# Side-chain substitutions in a minibinder against 5-formyltetrahydrofolate cyclo-ligase

The target was 5-formyltetrahydrofolate cyclo-ligase, an enzyme of folate metabolism, from Hyphomicrobiales. The site combined a helical surface with neighbouring loops.

Target sequence: MDTKAGIRAAMLARREALAPDRRIEMSLAMAEAAEALCFDPGTVIAGYLPIRSEPDLRPLMARLRERGARLCLPVVIDRETIVFRDFARGADLVRTGFGTSGPGPEAEVLDPDILLLPLSAFDAAGNRLGYGAGHYDRAIARLRARGLVPRLIGTAFSLQEAAALPAEAHDVPLDMILSEQGLRSFSQSL

Starting minibinder, 94 residues: MLSLKEKEELGELFGAAIAYAIAVAKEKKAKKGDKKKVRLYLLAQEEIVFITIMEYKDVLKKNPEAAEALKEFFRKFGGKRAEEFIEKLDEVVK

Predicted complex (target, then binder):
Amino acid sequence: MDTKAGIRAAMLARREALAPDRRIEMSLAMAEAAEALCFDPGTVIAGYLPIRSEPDLRPLMARLRERGARLCLPVVIDRETIVFRDFARGADLVRTGFGTSGPGPEAEVLDPDILLLPLSAFDAAGNRLGYGAGHYDRAIARLRARGLVPRLIGTAFSLQEAAALPAEAHDVPLDMILSEQGLRSFSQSL
Amino acid sequence: MLSLKEKEELGELFGAAIAYAIAVAKEKKAKKGDKKKVRLYLLAQEEIVFITIMEYKDVLKKNPEAAEALKEFFRKFGGKRAEEFIEKLDEVVK
């Protein structure tokens, strides 16, 4: 029996088993693979700073900025809400209660055109499993309620692919997955 | 009077600085066939240094000797962005 919690724990354990130098190498490969991502200069792209064993998106984000993207980072502003704040190079960062840092309240709140999503697992249909807090699901729903449809790109190592994930009718699937093996579309374009 | 966490944060800062210096050295030695990969690696280490300085600005402010050691390190081993890192370190300790 494969519950969401059981699958999440198994995939996180697999990811945590990677040697640190392999994680670095694979994160650089992800940045290289992201060269295939097409966007116009000025496109707002939400990334994230890594925690624990997550892929390190910092190389990827630096390269996207060099290609003309405007970066933003998620910031928790209350128990249920994240916003995305402008992340200019050298921007002031403040600590959060979730073990991450993000731009301070003086930074502009942006609406991302592209979301690079952290996740614990994904499958070949584009279903995804996060960490259980629901922050990104609520943020996506809030953007969609305003008529904004960000492109959803999962960011994960290929070892986080599951054979099948339990899918809920209200879940918004990924448009693409970016891993150390490449950028892959799930046939559901925006 | 550094806590364990503050020692770990300074360790990450110096580790980032060392990784950046290695990336600079690799770029200087890169052959034509390797230039793209080496350039991406250098870009990555530059971004990590900036982020790490800003993430750990408080421990730097409490430990100006560490900020001076990092500046001295960047003067000796840094590449094109070394002066930019030195300026940022001066900013965060003021």

The target's helical surface included L28, E32, R58, P59, A62, R63, R65 and E66, while its loops supplied F87, R89, G90, D92 and L93. The binder initially faced them with helix 2, assisted by helices 1 and 4.

All structures and binding effects here were computed, not measured. Each variant was built on and compared with the best design so far, called the working design.

## 1. Positions 19 and 39

The model suggested that A to K at position 19 with R to H at position 39 enhanced recognition of the target. Position 19, in helix 1, made no lasting contact either way. In helix 2, R39 had formed a salt bridge with target E66, whereas H39 hydrogen-bonded to that glutamate and rested against it. The compact ring may have fitted better, but contacts also shifted elsewhere and neither substitution was tested alone. Both were kept.

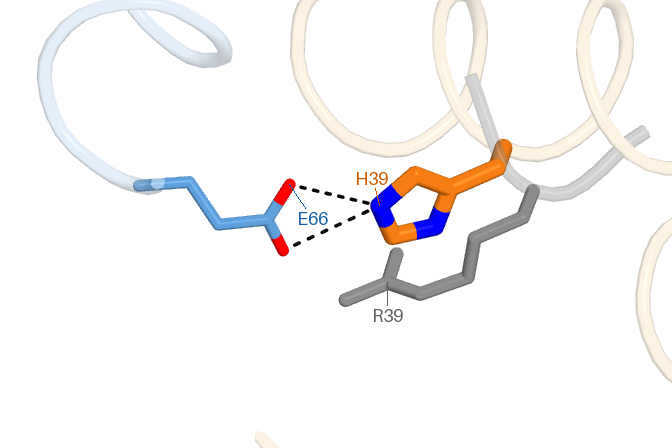
R to H at position 39 beside target E66, with the old side chain gray, the new one orange and target residues blue. Dashes in these pictures mark polar contacts in a single prediction; a bond that most other predictions lack is treated as absent in the text.

## 2. Positions 40 and 54

Bearing L to Y at position 40 and M to Q at position 54, the binder was predicted to bind far less strongly. In helix 2, L40 had nestled against target A31, E32 and R63, and M54 against target D92 and L93. The variant could not be placed reliably, so crowding by the larger tyrosine was only a possible explanation. The pair was dropped.

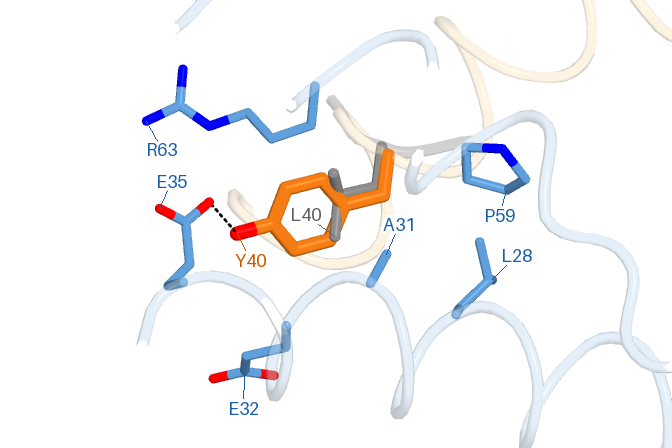
L to Y at position 40, with target L28, A31, E32, E35, P59 and R63.

## 3. Positions 57 and 84

Predicted affinity fell sharply after K to R at position 57 and E to K at position 84. Binder K57 had paired with target D92 and hydrogen-bonded to the target's L93 backbone, while E84 in helix 4 had paired with target R89. No dependable binding arrangement emerged. Putting a positive charge opposite an arginine seemed the likelier problem, and neither substitution was retained.

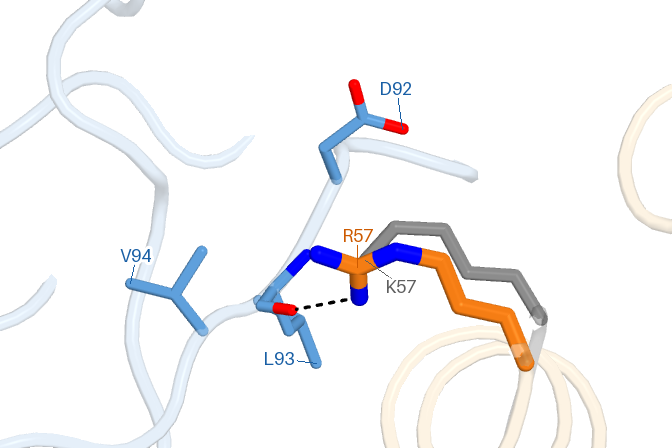
K to R at position 57, with target D92, L93 and V94.

## 4. Position 51

With I to T at position 51 in place, the binder's modelled hold tightened. Isoleucine at this helix 2 position had lain against target R58, F87 and L93. Threonine preserved those contacts and added a hydrogen bond to R58, and binder E47 also settled against that arginine. A branched side chain carrying a hydroxyl apparently suited this boundary between charged and nonpolar surface. T51 joined the working design.

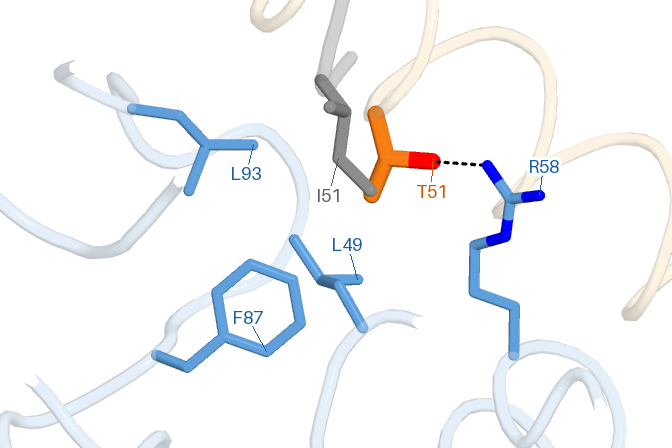
I to T at position 51, with target L49, R58, F87 and L93.

## 5. Position 48

For I to V at position 48, the computed outcome was a binder likely far looser than the working design. Both side chains touched target R58 from helix 2, so the contacts did not explain the loss. Valine is one carbon smaller and may have filled the space less snugly. I48 stayed.

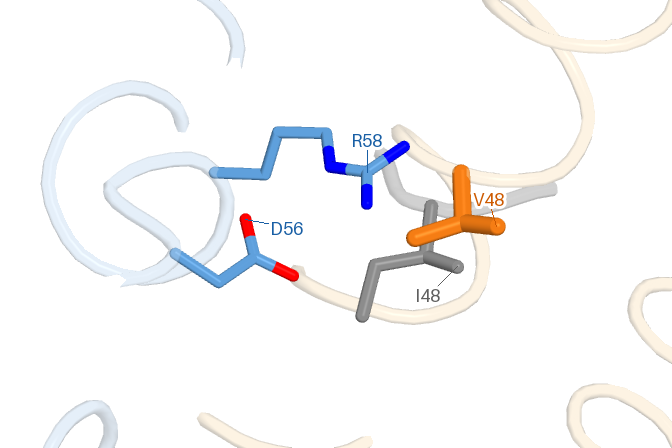
I to V at position 48, with target D56 and R58.

## 6. Positions 39, 50 and 57

The model suggested that H to Q at position 39, F to R at position 50 and K to L at position 57 together greatly hindered recognition. Binder Q39 lost hold of target E66. F50 had covered target R89 and G90, whereas R50 brought positive charge near target R65 and R89. Binder L57 still touched target D92 but could form neither the salt bridge nor the backbone hydrogen bond of lysine. A new salt bridge between binder D58 and target R95 evidently did not compensate, and the variant was discarded.

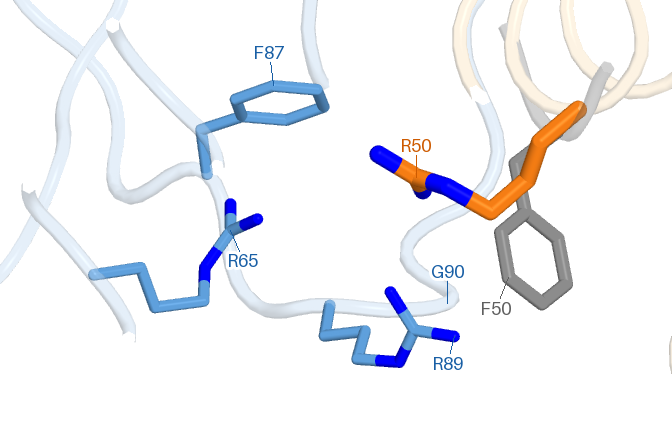
F to R at position 50, with target R65, F87, R89 and G90.

## 7. Positions 48 and 50

Carrying I to V at position 48 and F to L at position 50, the binder was expected to bind less strongly. V48 still met target R58, and L50 took over the contacts with target R89 and G90. Binder E46 gained a salt bridge to target R89, while binder T51 lost its hydrogen bond. The setback was smaller than with valine alone, hinting that leucine helped, but the pair was not adopted.

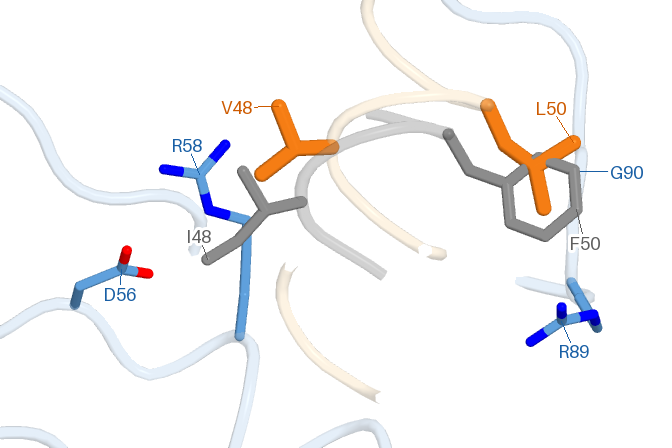
F to L at position 50 and I to V at position 48, with target D56, R58, R89 and G90.

## 8. Positions 44 and 84

Computed affinity dropped steeply following A to I at position 44 and E to D at position 84. The small A44 in helix 2 had sat against target P59, where isoleucine may not have fitted. Aspartate kept the charge at position 84 but offered less reach toward target R89. The modelled complex was too uncertain to confirm either idea, and both substitutions were set aside.

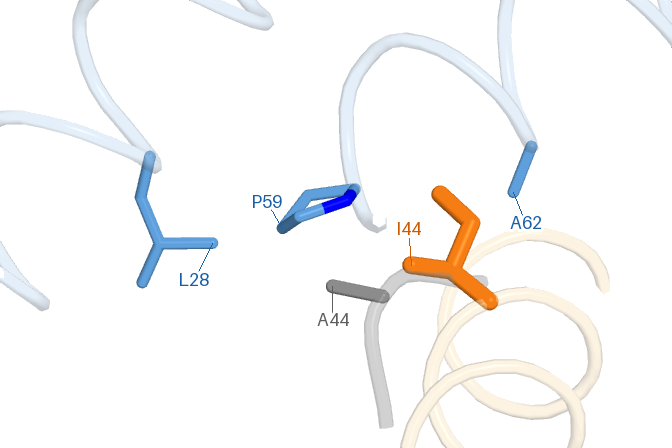
A to I at position 44, with target L28, P59 and A62.

## 9. Positions 9, 44 and 55

Once E to N at position 9, A to T at position 44 and E to R at position 55 were present, the predicted hold loosened greatly. Both glutamates had made only glancing contacts; N9 made no steady one, and R55 merely brushed target D92. T44 grazed target R58, P59 and A62 in place of alanine's close fit on P59, and binder E47 and T51 lost interactions with target R58. Extra bulk at position 44 may have unseated the helix. Nothing was carried forward.

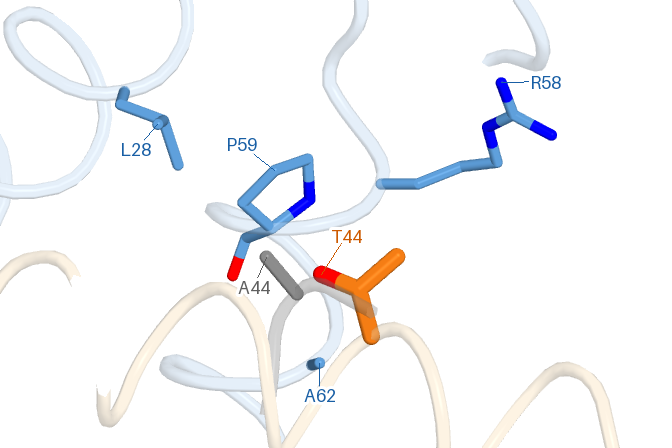
A to T at position 44, with target L28, R58, P59 and A62.

## 10. Positions 43 and 54

The prediction for L to F at position 43 with M to G at position 54 was a much looser binder. L43 in helix 2 had fitted against target A62, R63 and E66. Phenylalanine lay against target P59 and A62 instead, and binder H39 lost its grip on E66. Glycine, which also tends to destabilize helices, left only a faint contact with target L93. Either change could have been costly, and neither was kept.

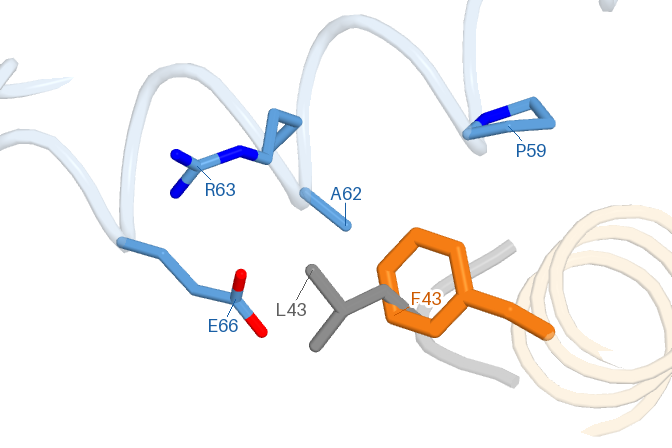
L to F at position 43, with target P59, A62, R63 and E66.

## 11. Positions 54 and 57

According to the model, M to T at position 54 with K to R at position 57 hindered recognition. T54 still touched target D92 and L93. R57 maintained the salt bridge to D92 but lacked lysine's hydrogen bond to the L93 backbone, suggesting that geometry mattered along with charge. The shorter threonine may also have contributed. The working design was unchanged.

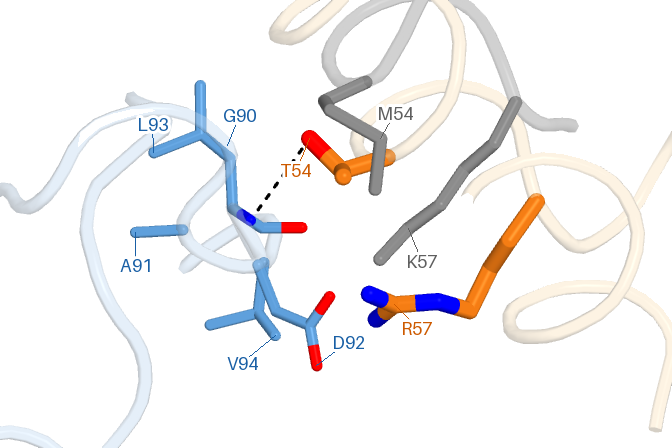
M to T at position 54 and K to R at position 57, with target G90, A91, D92, L93 and V94.

## 12. Positions 51 and 88

With T to I at position 51 and K to E at position 88, the binder was computed to bind much more weakly. T51 had hydrogen-bonded to target R58, and K88 in helix 4 to the backbone of target G90. No trustworthy placement was found. Because earlier designs had accommodated I51, suspicion fell more on glutamate, which cannot donate lysine's hydrogen bond and might have repelled target D92. T51 and K88 remained.

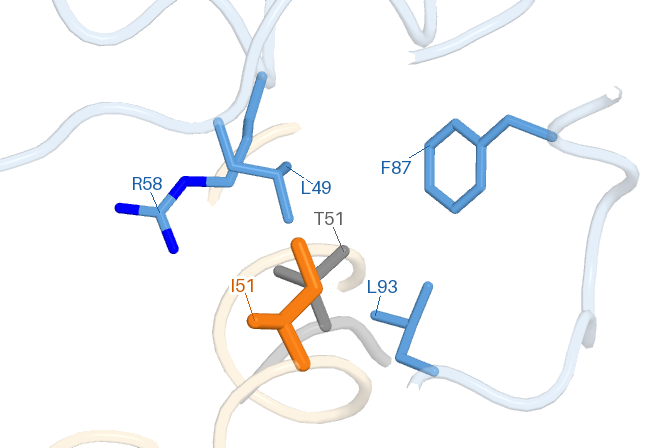
T to I at position 51, with target L49, R58, F87 and L93.

## 13. Positions 42 and 54

Predicted affinity increased after L to E at position 42 and M to Q at position 54. Position 42 in helix 2 had no consistent target contact before or after. Q54 preserved methionine's packing while adding hydrogen bonds to target D92 and the L93 backbone, and the salt bridge to D92 passed from binder K57 to K88. An amide of similar length plausibly suited this polar loop, although its effect was not isolated. Both substitutions were adopted.

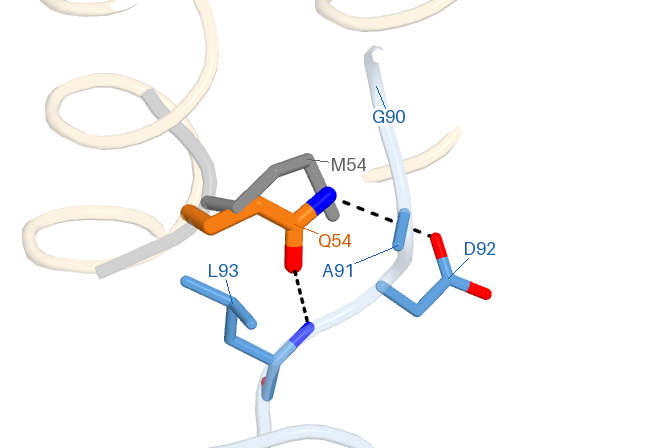
M to Q at position 54, with target G90, A91, D92 and L93.

## 14. Positions 40, 48 and 55

Given L to N at position 40, I to V at position 48 and E to K at position 55, the modelled hold became far looser. N40 only skimmed target E32, E35 and R63, and K55 lost glutamate's hydrogen bond to target S101. V48 still touched target R58, but its poor showing alone made it a strong suspect. The variant was dropped.

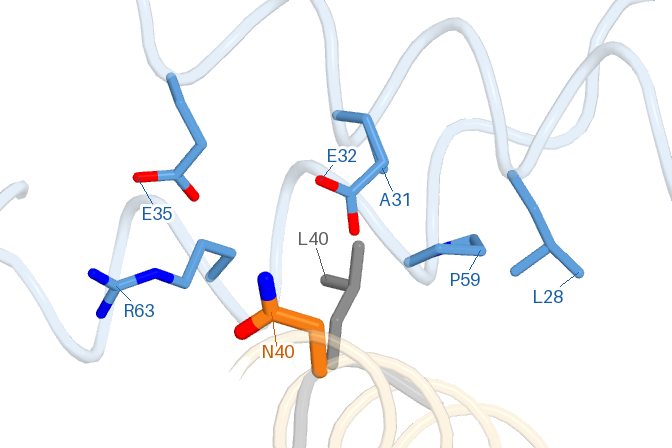
L to N at position 40, with target L28, A31, E32, E35, P59 and R63.

## 15. Positions 40, 50 and 55

For L to N at position 40, F to L at position 50 and E to K at position 55, the computed outcome was a binder likely tighter than the working design. N40 again made only light contacts, and K55 no steady one. L50 lay against target R89 and G90, and binder E46 again gained a salt bridge to R89, perhaps because leucine left more room than phenylalanine. This variant differed from the previous one only in having I48 and L50, which pointed to those positions for the reversal. All three substitutions were kept.

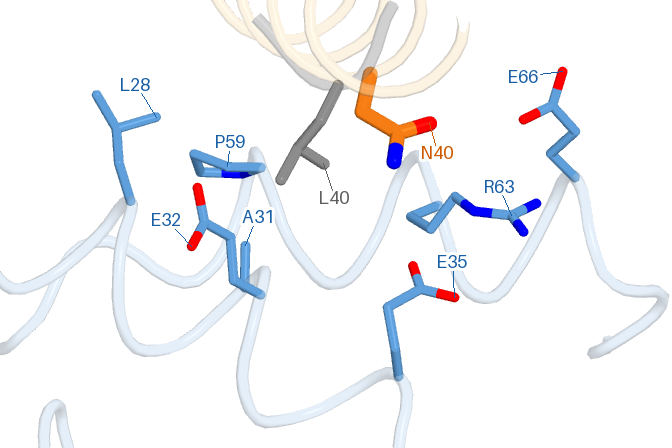
L to N at position 40, with target L28, A31, E32, E35, P59, R63 and E66.

## 16. Positions 44 and 48

The model suggested that A to R at position 44 with I to S at position 48 severely hindered recognition. A44 and I48 had rested on target P59 and R58 respectively, and the variant gave no convincing complex. Arginine probably crowded one spot while serine underfilled the other. Neither was retained.

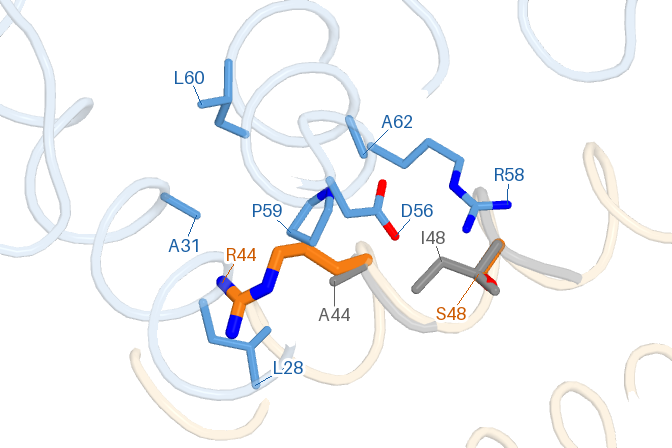
I to S at position 48 and A to R at position 44, laid onto the earlier design's pose, with target residues including D56, R58, P59 and A62.

## The final design and what the target wants

Variant 15 was the best overall, with a confidently modelled interface and far better predicted binding than the start. It carried the new residues K19, H39, N40, E42, L50, T51, Q54 and K55.

Final sequence: MLSLKEKEELGELFGAAIKYAIAVAKEKKAKKGDKKKVHNYELAQEEIVLTTIQKYKDVLKKNPEAAEALKEFFRKFGGKRAEEFIEKLDEVVK

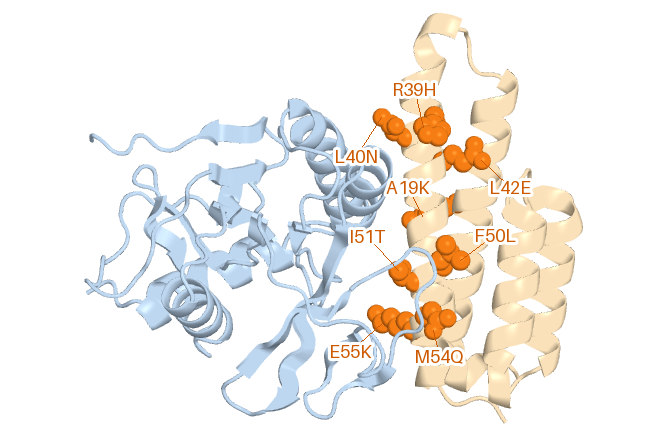
The whole final complex, with the target pale blue, the binder pale orange and side chains that differ from the start as orange spheres.

The predictions favored a closely fitted helix 2, with leucine at position 43 against target A62 and E66, alanine at 44 against target P59, and isoleucine at 48 against target R58. Around that core they favored side chains that both packed and hydrogen-bonded: threonine at 51 for target R58, histidine at 39 for target E66, and glutamine at 54 for target D92 and L93. Only threonine's benefit was shown by a single substitution.

Along the target loop, the favored design placed L50, E46 and E84 near target R89, with K57 and K88 bonding to the target backbone. Positions 40 and 55 could give up contacts in a favorable combination. Mostly on the evidence of combined substitutions, the predictions argued against enlarging positions 40, 43 or 44, shortening 48 or 54, replacing the lysines at 57 or 88, and adding positive charge at 50 or 84 opposite the target's arginines.